# Exploring a minibinder's interface with a DUF559 protein

The target is a DUF559 domain-containing protein from *Sinomonas*, possibly a single domain of it: MGETRARLLMVTLGFARPVAQLRLRTAEGEYRADFAWPELMVIIEFDGEGKYMDYAPTPDVLLAERRRETLLMEQGWIFVRLRWADLDRPDEVRRRLAAAIARAARRSA

The starting binder has 90 residues: SWESAFKIIQAAGKDPSLREKAVEILVEEFLELKKKQPNISDADLELVGKANMMLLSVKFKASKKKAKLGRRLRKKAFKEAVKKFKKEAQ

Backbone model:
Amino acid sequence: MGETRARLLMVTLGFARPVAQLRLRTAEGEYRADFAWPELMVIIEFDGEGKYMDYAPTPDVLLAERRRETLLMEQGWIFVRLRWADLDRPDEVRRRLAAAIARAARRSA
Amino acid sequence: SWESAFKIIQAAGKDPSLREKAVEILVEEFLELKKKQPNISDADLELVGKANMMLLSVKFKASKKKAKLGRRLRKKAFKEAVKKFKKEAQ
């Protein structure tokens, strides 16, 4: 449910199409990004998406996922985290994504 | 598409007919976005367009010698497209 709404939002925002479901390797296993612009090293995560919808994650599962995110941030990945409520605020999402793109592009200049 | 306009500008150099074609494609992208999002402000339309040009400049990075000219040509084409879009939207 949330993934379908997130995909619809990304289509309507107007940015150049990100890669969906990007798999990234880390020293502590694989990480799957909901959406990404890999050339910019920008990841977009929808927290209302059902990464954990088929289980209640244990503390160890949550901690391992957090460690993989930290490793990616240390590599220079910029995370934009969007919540369920943000699906109803496309103007705010646009501004946040544009800011992340600008930050990433300045780094690459 | 945004990518098509970007690639044409990158290839065009100073060719006015290719630059005019890129401007037309950018105007079409602005019109399509406004159609899908009728309540988007002109400021937010421009914000998305600028972000797309920056994103594509990283994806299709030119050599450093050509990068300064490429940025100038893209900025010029983008400004022209915004002007044309606003005229056509009236």
């Amino acid at each position: 449910m949330g993934e379908t709404r997130a995909r619809l939002l990304m289509v309507t925002l107007g940015f150049a199409r990100p890669v969906a479901q990007l798999r990234l390797r880390t020293a502590e296993g694989e990480y799957r990004a909901d959406f990404a612009w890999p050339e910019l090293m920008v990841i977009i995560e929808f927290d209302g998406e059902g990464k954990y919808m088929d289980y209640a994650p244990t503390p160890d599962v949550l901690l391992a996922e957090r460690r993989r995110e930290t490793l990616l941030m240390e590599q220079g990945w910029i995370f934009v985290r969007l919540r369920w409520a943000d699906l109803d605020r496309p103007d705010e999402v646009r501004r946040r994504l544009a800011a992340a793109i600008a930050r990433a592009a300045r780094r690459s200049a | 598409s945004w990518e098509s306009a970007f690639k044409i500008i990158q290839a065009a150099g100073k060719d006015p007919s290719l630059r005019e074609k890129a401007v037309e494609i950018l105007v079409e992208e602005f019109l399509e976005l406004k159609k899908k999002q009728p309540n988007i402000s002109d400021a937010d339309l421009e914000l998305v367009g600028k972000a797309n040009m920056m994103l594509l400049s990283v994806k299709f990075k030119a050599s450093k010698k050509k990068a300064k000219l490429g940025r100038r040509l893209r900025k010029k084409a983008f400004k022209e497209a915004v002007k044309k879009f606003k005229k056509e939207a009236q």

The target site runs from a charged patch (Asp91, Arg94, Arg95), past a loop (Gly14 to Ala16) and a nonpolar helix face (Ala98, Ile101, Ala102, Ala105), to Trp37, Glu39, Leu40 and Ser108. The binder covers it mainly with its third helix, which includes positions 44 to 59.

All structures and binding effects here come from computation rather than experiment. Each design applies swaps to the incumbent, the best design so far.

## Lys50Arg/Leu55Ile

Q: Binder Lys50 has no lasting contact, while Leu55 rests against target Ala16, Trp37, Leu40 and Ile101. True or false: Lys50Arg/Leu55Ile changes predicted binding very little.

A: False; predicted binding improves, and both swaps enter the incumbent. Arg50 remains unengaged and Ile55 keeps the same neighbours, so the contacts do not explain the gain.

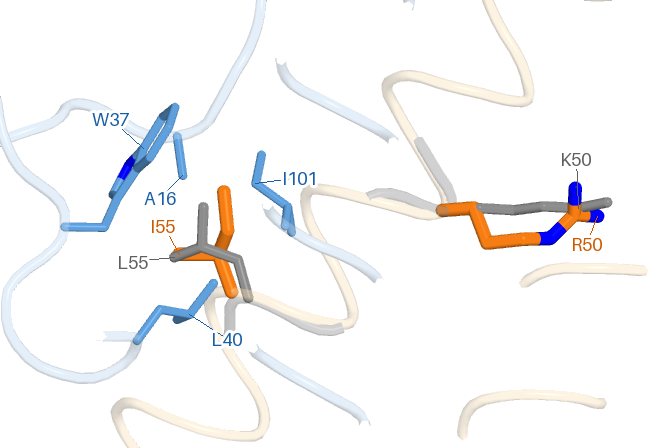
Leu55Ile and Lys50Arg (old side chains gray, new orange), with target Ala16, Trp37, Leu40 and Ile101 in blue. The close-ups each come from a single predicted structure, whose polar contacts are dashed; a bond that most other predictions lack is treated as absent in the text.

## Ile55Leu/Val58Leu

Q: Binder Ile55 meets target Ala16, Trp37, Leu40 and Ile101; Val58 meets target Glu39, Leu40, Ala105 and Ser108. Is the binder expected to attach better after Ile55Leu/Val58Leu?

A: No, it is expected to attach far less well. Leu55 keeps only target Trp37 and Leu40, and Leu58 only target Leu40 and Ser108. Two leucines may fit this surface awkwardly.

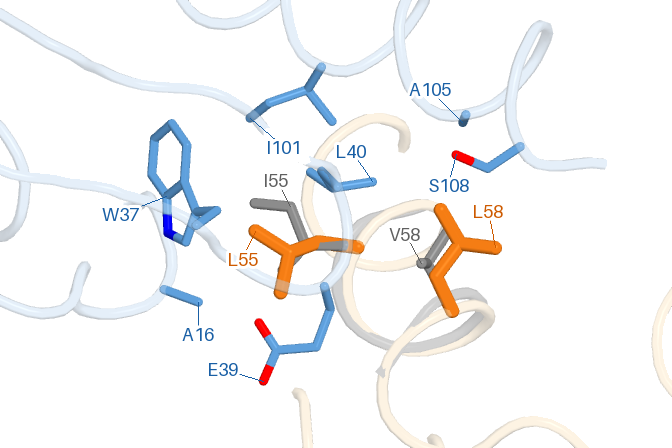
Ile55Leu/Val58Leu with target Trp37, Leu40, Ile101 and Ser108.

## Ala51Ile/Ile55Val

Q: Binder Ala51 lies against target Phe15, Ala98 and Ile101, one turn from Ile55 on the target's Trp37 patch. Is Ala51Ile/Ile55Val predicted to be affinity-enhancing, affinity-reducing or neutral?

A: Strongly affinity-reducing in the prediction, with no reliable bound arrangement. Isoleucine may crowd alanine's space, although the shortened side chain at 55 could also contribute.

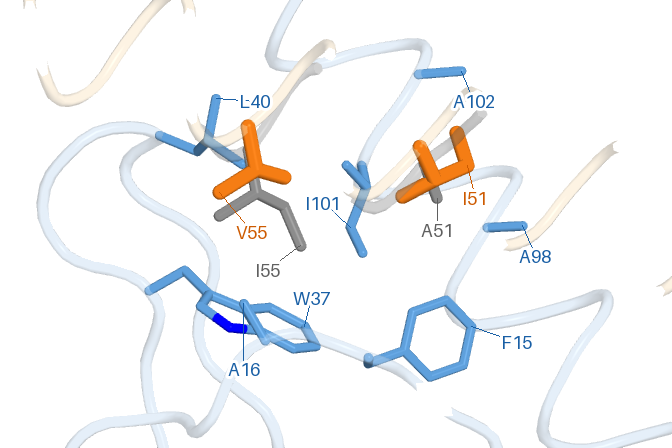
Ala51Ile/Ile55Val with target Phe15, Trp37, Ala98 and Ile101.

## Met54Trp/Ile55Val

Q: Binder Met54 covers target Ile101, Ala102 and Ala105, and Ile55 shares that isoleucine. Is Met54Trp/Ile55Val modelled to bind less or more avidly than the incumbent?

A: Far less avidly, as modelled. Trp54 reaches only target Ala105, and Val55 only target Leu40. A bulky ring beside a shortened side chain probably seats the helix unevenly.

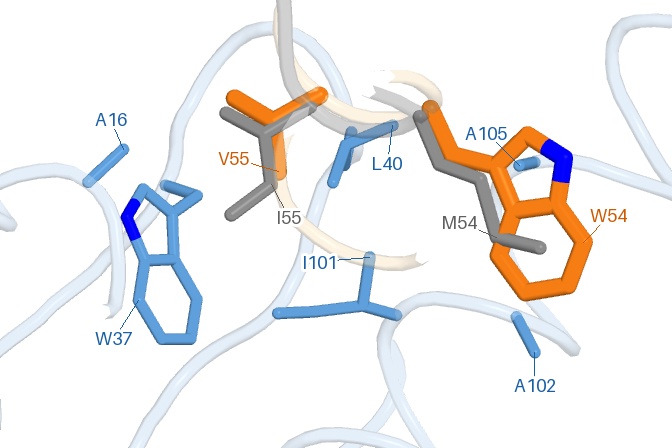
Met54Trp/Ile55Val with target Trp37, Leu40, Ile101 and Ala105.

## Trp2Val/Met54Arg

Q: Trp2, in the binder's first helix, grazes target Gly14; Met54 covers target Ile101, Ala102 and Ala105. What does Trp2Val/Met54Arg do to predicted affinity?

A: It lowers it. Val2 makes no lasting contact, Arg54 keeps methionine's partners, and binder Val58 loses target Ala105 and Ser108. A charge may suit this nonpolar face poorly.

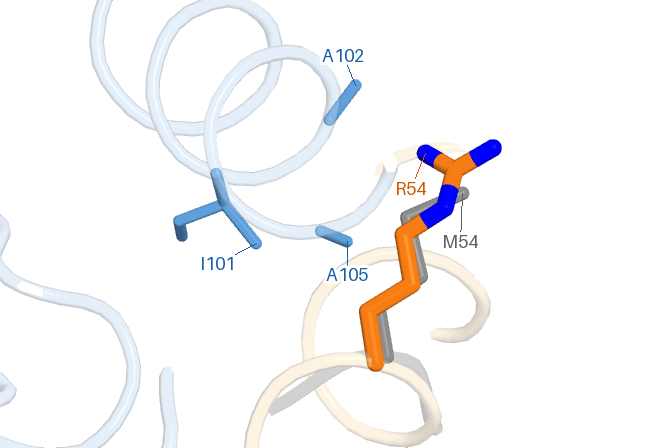
Met54Arg with target Ile101, Ala102 and Ala105.

## Asp44Arg/Ile55Trp

Q: Binder Asp44 forms a salt bridge with target Arg95, near target Asp91; Ile55 occupies the target's Trp37 patch. True or false: Asp44Arg/Ile55Trp hardly changes predicted binding.

A: False; predicted binding deteriorates sharply, and the binder's placement becomes uncertain. Arginine could be repelled by the target's arginines, and tryptophan may be too large for the patch.

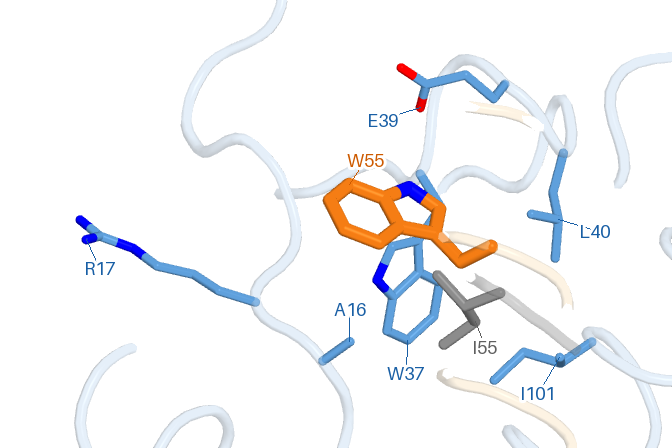
Ile55Trp overlaid on the earlier pose, with target Ala16, Trp37, Leu40 and Ile101.

## Leu33Met/Lys61His

Q: Leu33, in the binder's second helix, brushes target Thr12 to Gly14; binder loop residue Lys61 hydrogen-bonds to target Ser108's backbone. Does Leu33Met/Lys61His attach better in the model?

A: No, modelled attachment is about as before, and the incumbent stays. Met33 skims target Gly14 and His61 has no regular partner, suggesting that these peripheral contacts matter little.

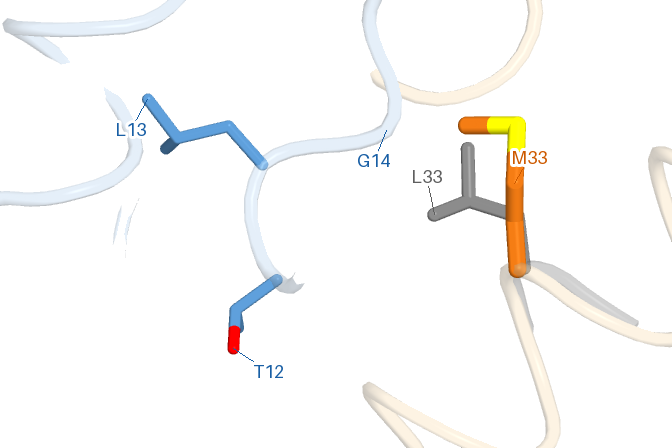
Leu33Met with target Thr12, Leu13 and Gly14.

## Ile40Thr/Met54Gly

Q: Binder loop residue Ile40 leans on target Arg94; Met54 covers target Ile101, Ala102 and Ala105. Classify the predicted effect of Ile40Thr/Met54Gly: affinity-enhancing, affinity-reducing or neutral?

A: Neutral, so neither swap is kept. Gly54 only grazes the target, but Thr40 hydrogen-bonds to target Arg94, and binder Gln37 to the target backbone at Thr12 and Leu13. These bonds may offset lost packing.

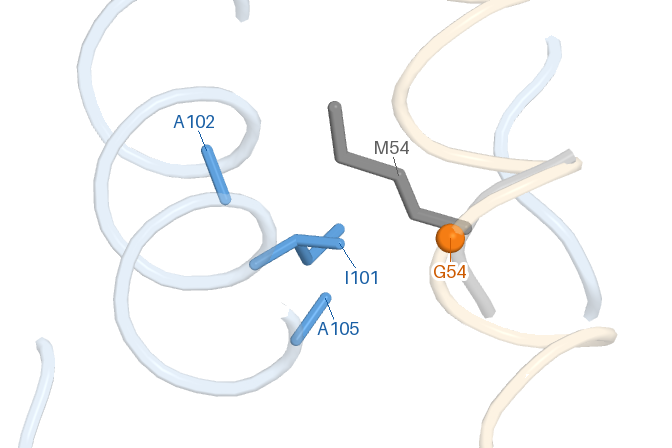
Met54Gly with target Ile101, Ala102 and Ala105.

## Leu47Ala/Met54Thr

Q: Binder Leu47 touches target Arg95 and Ala98, with Met54 against the same target helix. Is Leu47Ala/Met54Thr expected to bind less or more avidly?

A: Less avidly, by prediction. Ala47 loses contact, Thr54 meets target Leu40 and Ile101, and binder Ala51 leaves target Ala98. Since even glycine can be tolerated at 54, the missing leucine is a plausible, unproven cause.

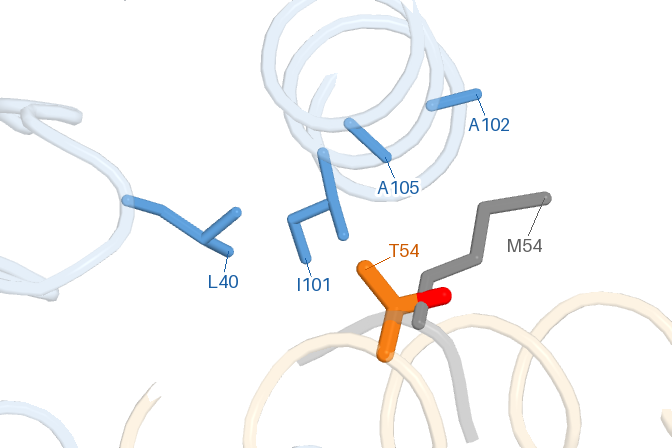
Met54Thr with target Leu40, Ile101, Ala102 and Ala105.

## Leu47Glu/Val48Ala

Q: Binder Leu47 sits on target Arg95 and Ala98, and Val48 on target Gly14, Phe15 and Arg94. What does Leu47Glu/Val48Ala do to computed affinity?

A: It lowers it greatly, and no trustworthy complex emerges. Glutamate could pair with arginine, but that apparently cannot replace the nonpolar packing of these two positions.

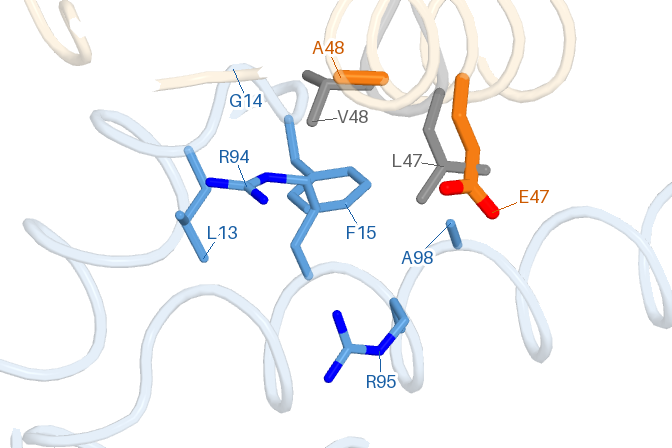
Leu47Glu/Val48Ala with target Gly14, Phe15, Arg94, Arg95 and Ala98.

## Val58Pro/Lys59Glu

Q: Binder Val58 and Lys59 both touch target Glu39, and the valine also reaches target Leu40, Ala105 and Ser108. True or false: Val58Pro/Lys59Glu leaves predicted binding much the same.

A: False; predicted binding deteriorates severely. Neither new residue holds a contact, and binder Lys61 loses its bond to target Ser108. Proline probably distorts the helix, while glutamate may repel target Glu39.

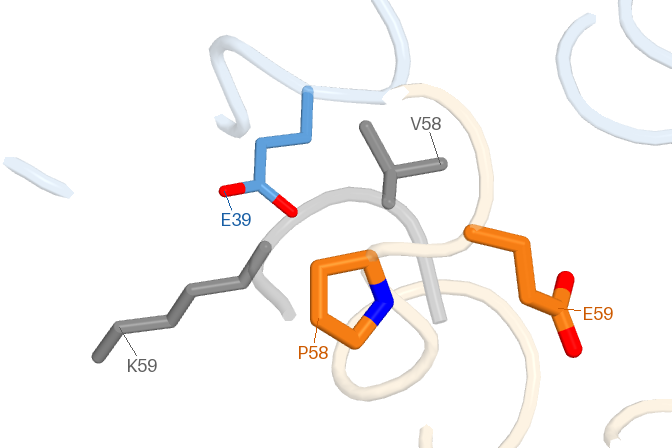
Val58Pro/Lys59Glu with target Glu39, the old binder overlaid on the new pose.

## Ile55His/Arg74Ile

Q: Binder Ile55 contacts target Ala16, Trp37, Leu40 and Ile101; Arg74, in the binder's fourth helix, has no regular partner. Is attachment predicted to be better after Ile55His/Arg74Ile?

A: Yes, predicted attachment is better, and this design becomes the incumbent. His55 nestles against target Trp37, Glu39 and Leu40, hydrogen-bonding to the glutamate, while binder Ile74 stays unengaged. Binder Gln37 gains bonds to the target backbone at Thr12 and Leu13, and packing on target Phe15 is lost. Histidine plausibly suits this partly polar patch, though its effect is not isolated.

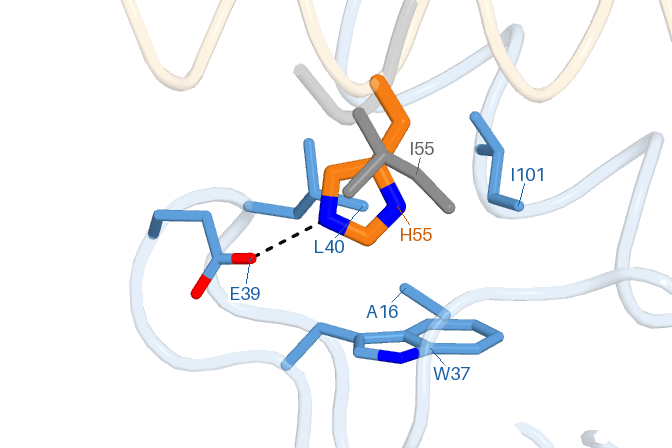
Ile55His with target Trp37, Glu39 and Leu40.

## Val48Arg/Met54Tyr

Q: Binder Val48 now meets target Gly14 and Arg94, and Met54 meets target Ala102 and Ala105. Does Val48Arg/Met54Tyr bind less or more avidly in the model?

A: Far less avidly in the model, which cannot place it reliably. Arginine may crowd the target loop and repel target Arg94, while tyrosine adds rigid bulk.

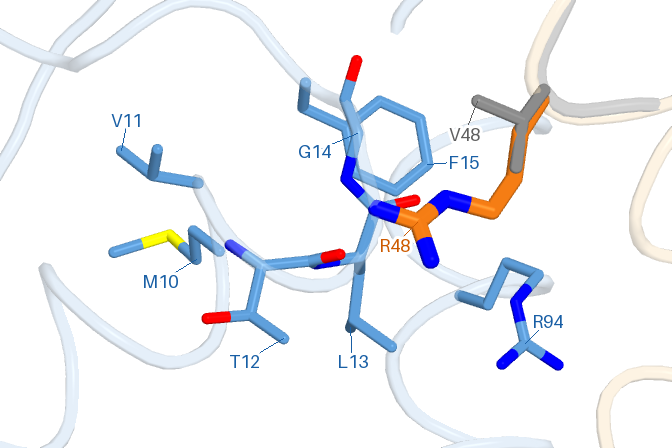
Val48Arg overlaid on the earlier pose, with target Leu13, Gly14, Phe15 and Arg94.

## Ile40Val/Ala51Lys

Q: Binder Ile40 touches target Arg94, and Ala51 faces target Ala98 and Ile101. How is Ile40Val/Ala51Lys predicted to affect affinity?

A: Predicted affinity falls steeply, leaving no dependable docking. Trimming isoleucine is conservative, so a long, charged lysine in alanine's small space seems the likelier problem.

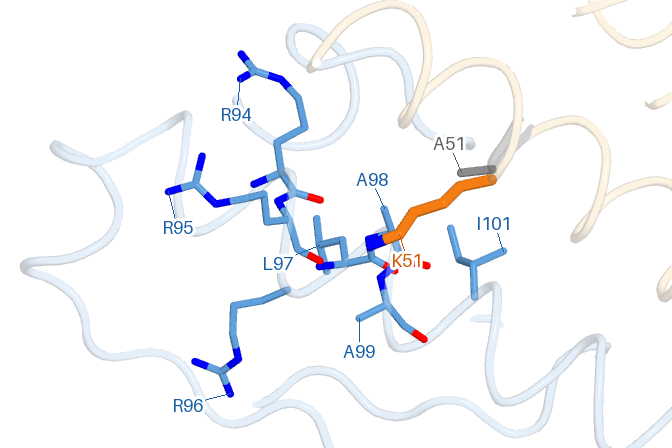
Ala51Lys overlaid on the earlier pose, with target Arg94, Ala98 and Ile101.

## Asp44Trp/His55Ile

Q: Binder Asp44 now forms salt bridges with target Arg94 and Arg95; His55 hydrogen-bonds to target Glu39. True or false: Asp44Trp/His55Ile makes little difference to computed binding.

A: False; computed binding deteriorates greatly, and the bound geometry is unresolved. Isoleucine at 55 is accommodated in the previous incumbent, so suspicion falls mainly on trading the salt bridges for a bulky ring.

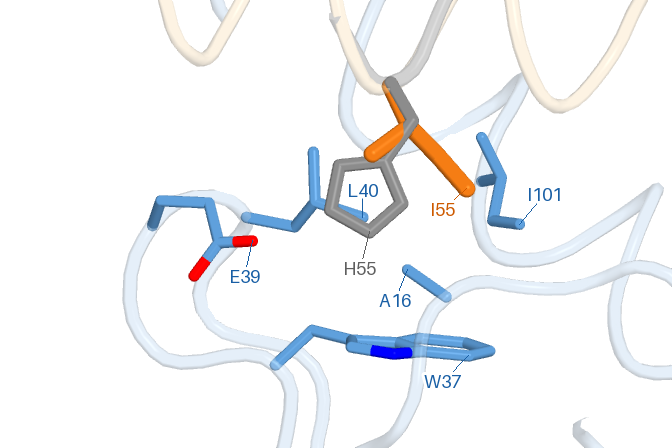
His55Ile overlaid on the earlier pose, with target Trp37, Glu39 and Leu40.

## Ile40Glu/His55Trp

Q: Binder Ile40 rests on target Arg94, and His55 on target Trp37, Glu39 and Leu40. Is Ile40Glu/His55Trp expected to attach better?

A: No, expected attachment is far poorer, although Glu40 gains a salt bridge with target Arg94. Trp55 touches target Ala16, Trp37 and Leu40 but lacks the bond to target Glu39. That loss and the larger ring may outweigh the new charge pair.

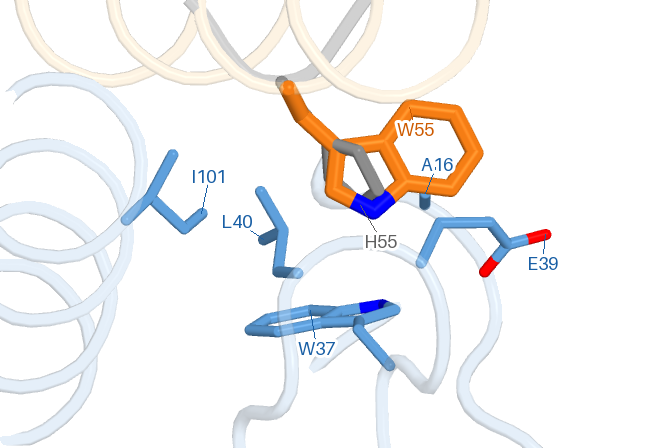
His55Trp with target Ala16, Trp37, Glu39 and Leu40.

## Gln37Ile/Val58Ile

Q: Binder loop residue Gln37 hydrogen-bonds to target Arg94 and the target backbone at Thr12 and Leu13; Val58 meets target Leu40, Ala105 and Ser108. Is Gln37Ile/Val58Ile computed to be affinity-enhancing, affinity-reducing or neutral?

A: Affinity-reducing, as computed. Ile37 merely brushes glutamine's partners, whereas Ile58 keeps valine's and adds target Ala104. The lost hydrogen bonds are the likelier cost.

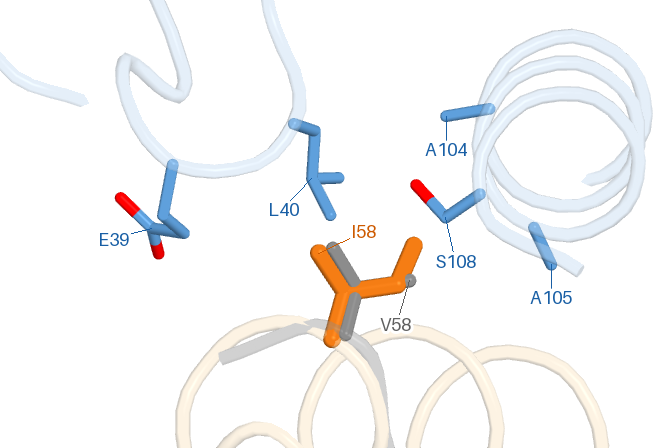
Val58Ile with target Leu40, Ala104, Ala105 and Ser108.

## Val58Glu/Lys59Thr

Q: Binder Val58 lies against target Leu40, Ala105 and Ser108, and Lys59 against target Glu39. Is Val58Glu/Lys59Thr predicted to bind less or more avidly?

A: Less avidly, by prediction. Glu58 touches target Leu40 and Ala105 and hydrogen-bonds to target Ser108, while Thr59 scarcely reaches target Glu39. Adding an acid and removing a lysine near that target glutamate is probably unfavorable.

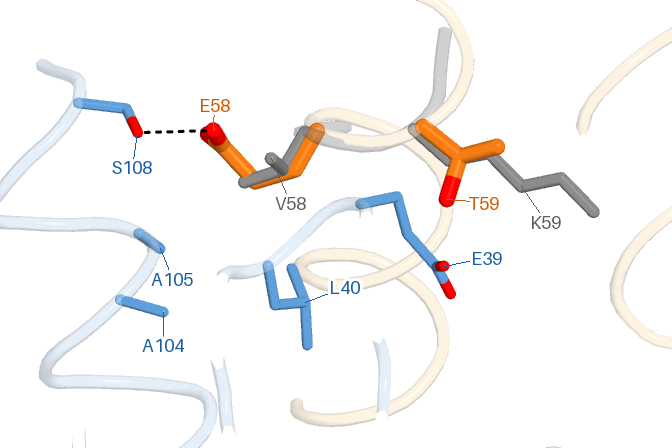
Val58Glu/Lys59Thr with target Glu39, Leu40, Ala105 and Ser108.

## What this target wants from a binder

The best design carries Lys50Arg/Leu55His/Arg74Ile relative to the start, and is predicted to bind far better, with a confidently modelled interface: SWESAFKIIQAAGKDPSLREKAVEILVEEFLELKKKQPNISDADLELVGRANMMHLSVKFKASKKKAKLGRRLIKKAFKEAVKKFKKEAQ

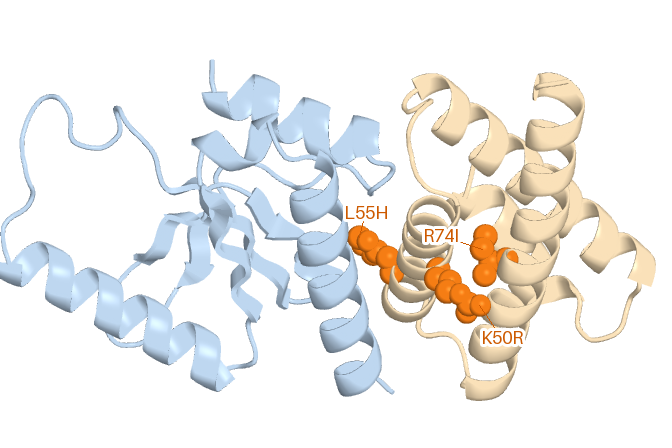
The final complex, with the target pale blue, the binder pale orange and side chains that differ from the start as orange spheres.

Because the swaps come in pairs, preferences at single positions are inferences. Along the binder's third helix, the predictions favor nonpolar side chains of fitting size: Leu47, Val48, a small Ala51 and Val58. Methionine suits position 54, though glycine is tolerated alongside Thr40.

Around this core, they favor matched polar groups. Binder Gln37 bonds to the target backbone, Asp44 pairs with target Arg94 and Arg95, and Lys59 sits by target Glu39. Binder His55 both bonds to that glutamate and lies against target Trp37 and Leu40.

The predictions disfavor designs with large aromatics at binder positions 44, 54 or 55, extra bulk at 48 or 51, or shortened side chains at 47, 48 or 55. They also argue against proline at 58, positive charges facing the target's arginines, and acids near target Glu39.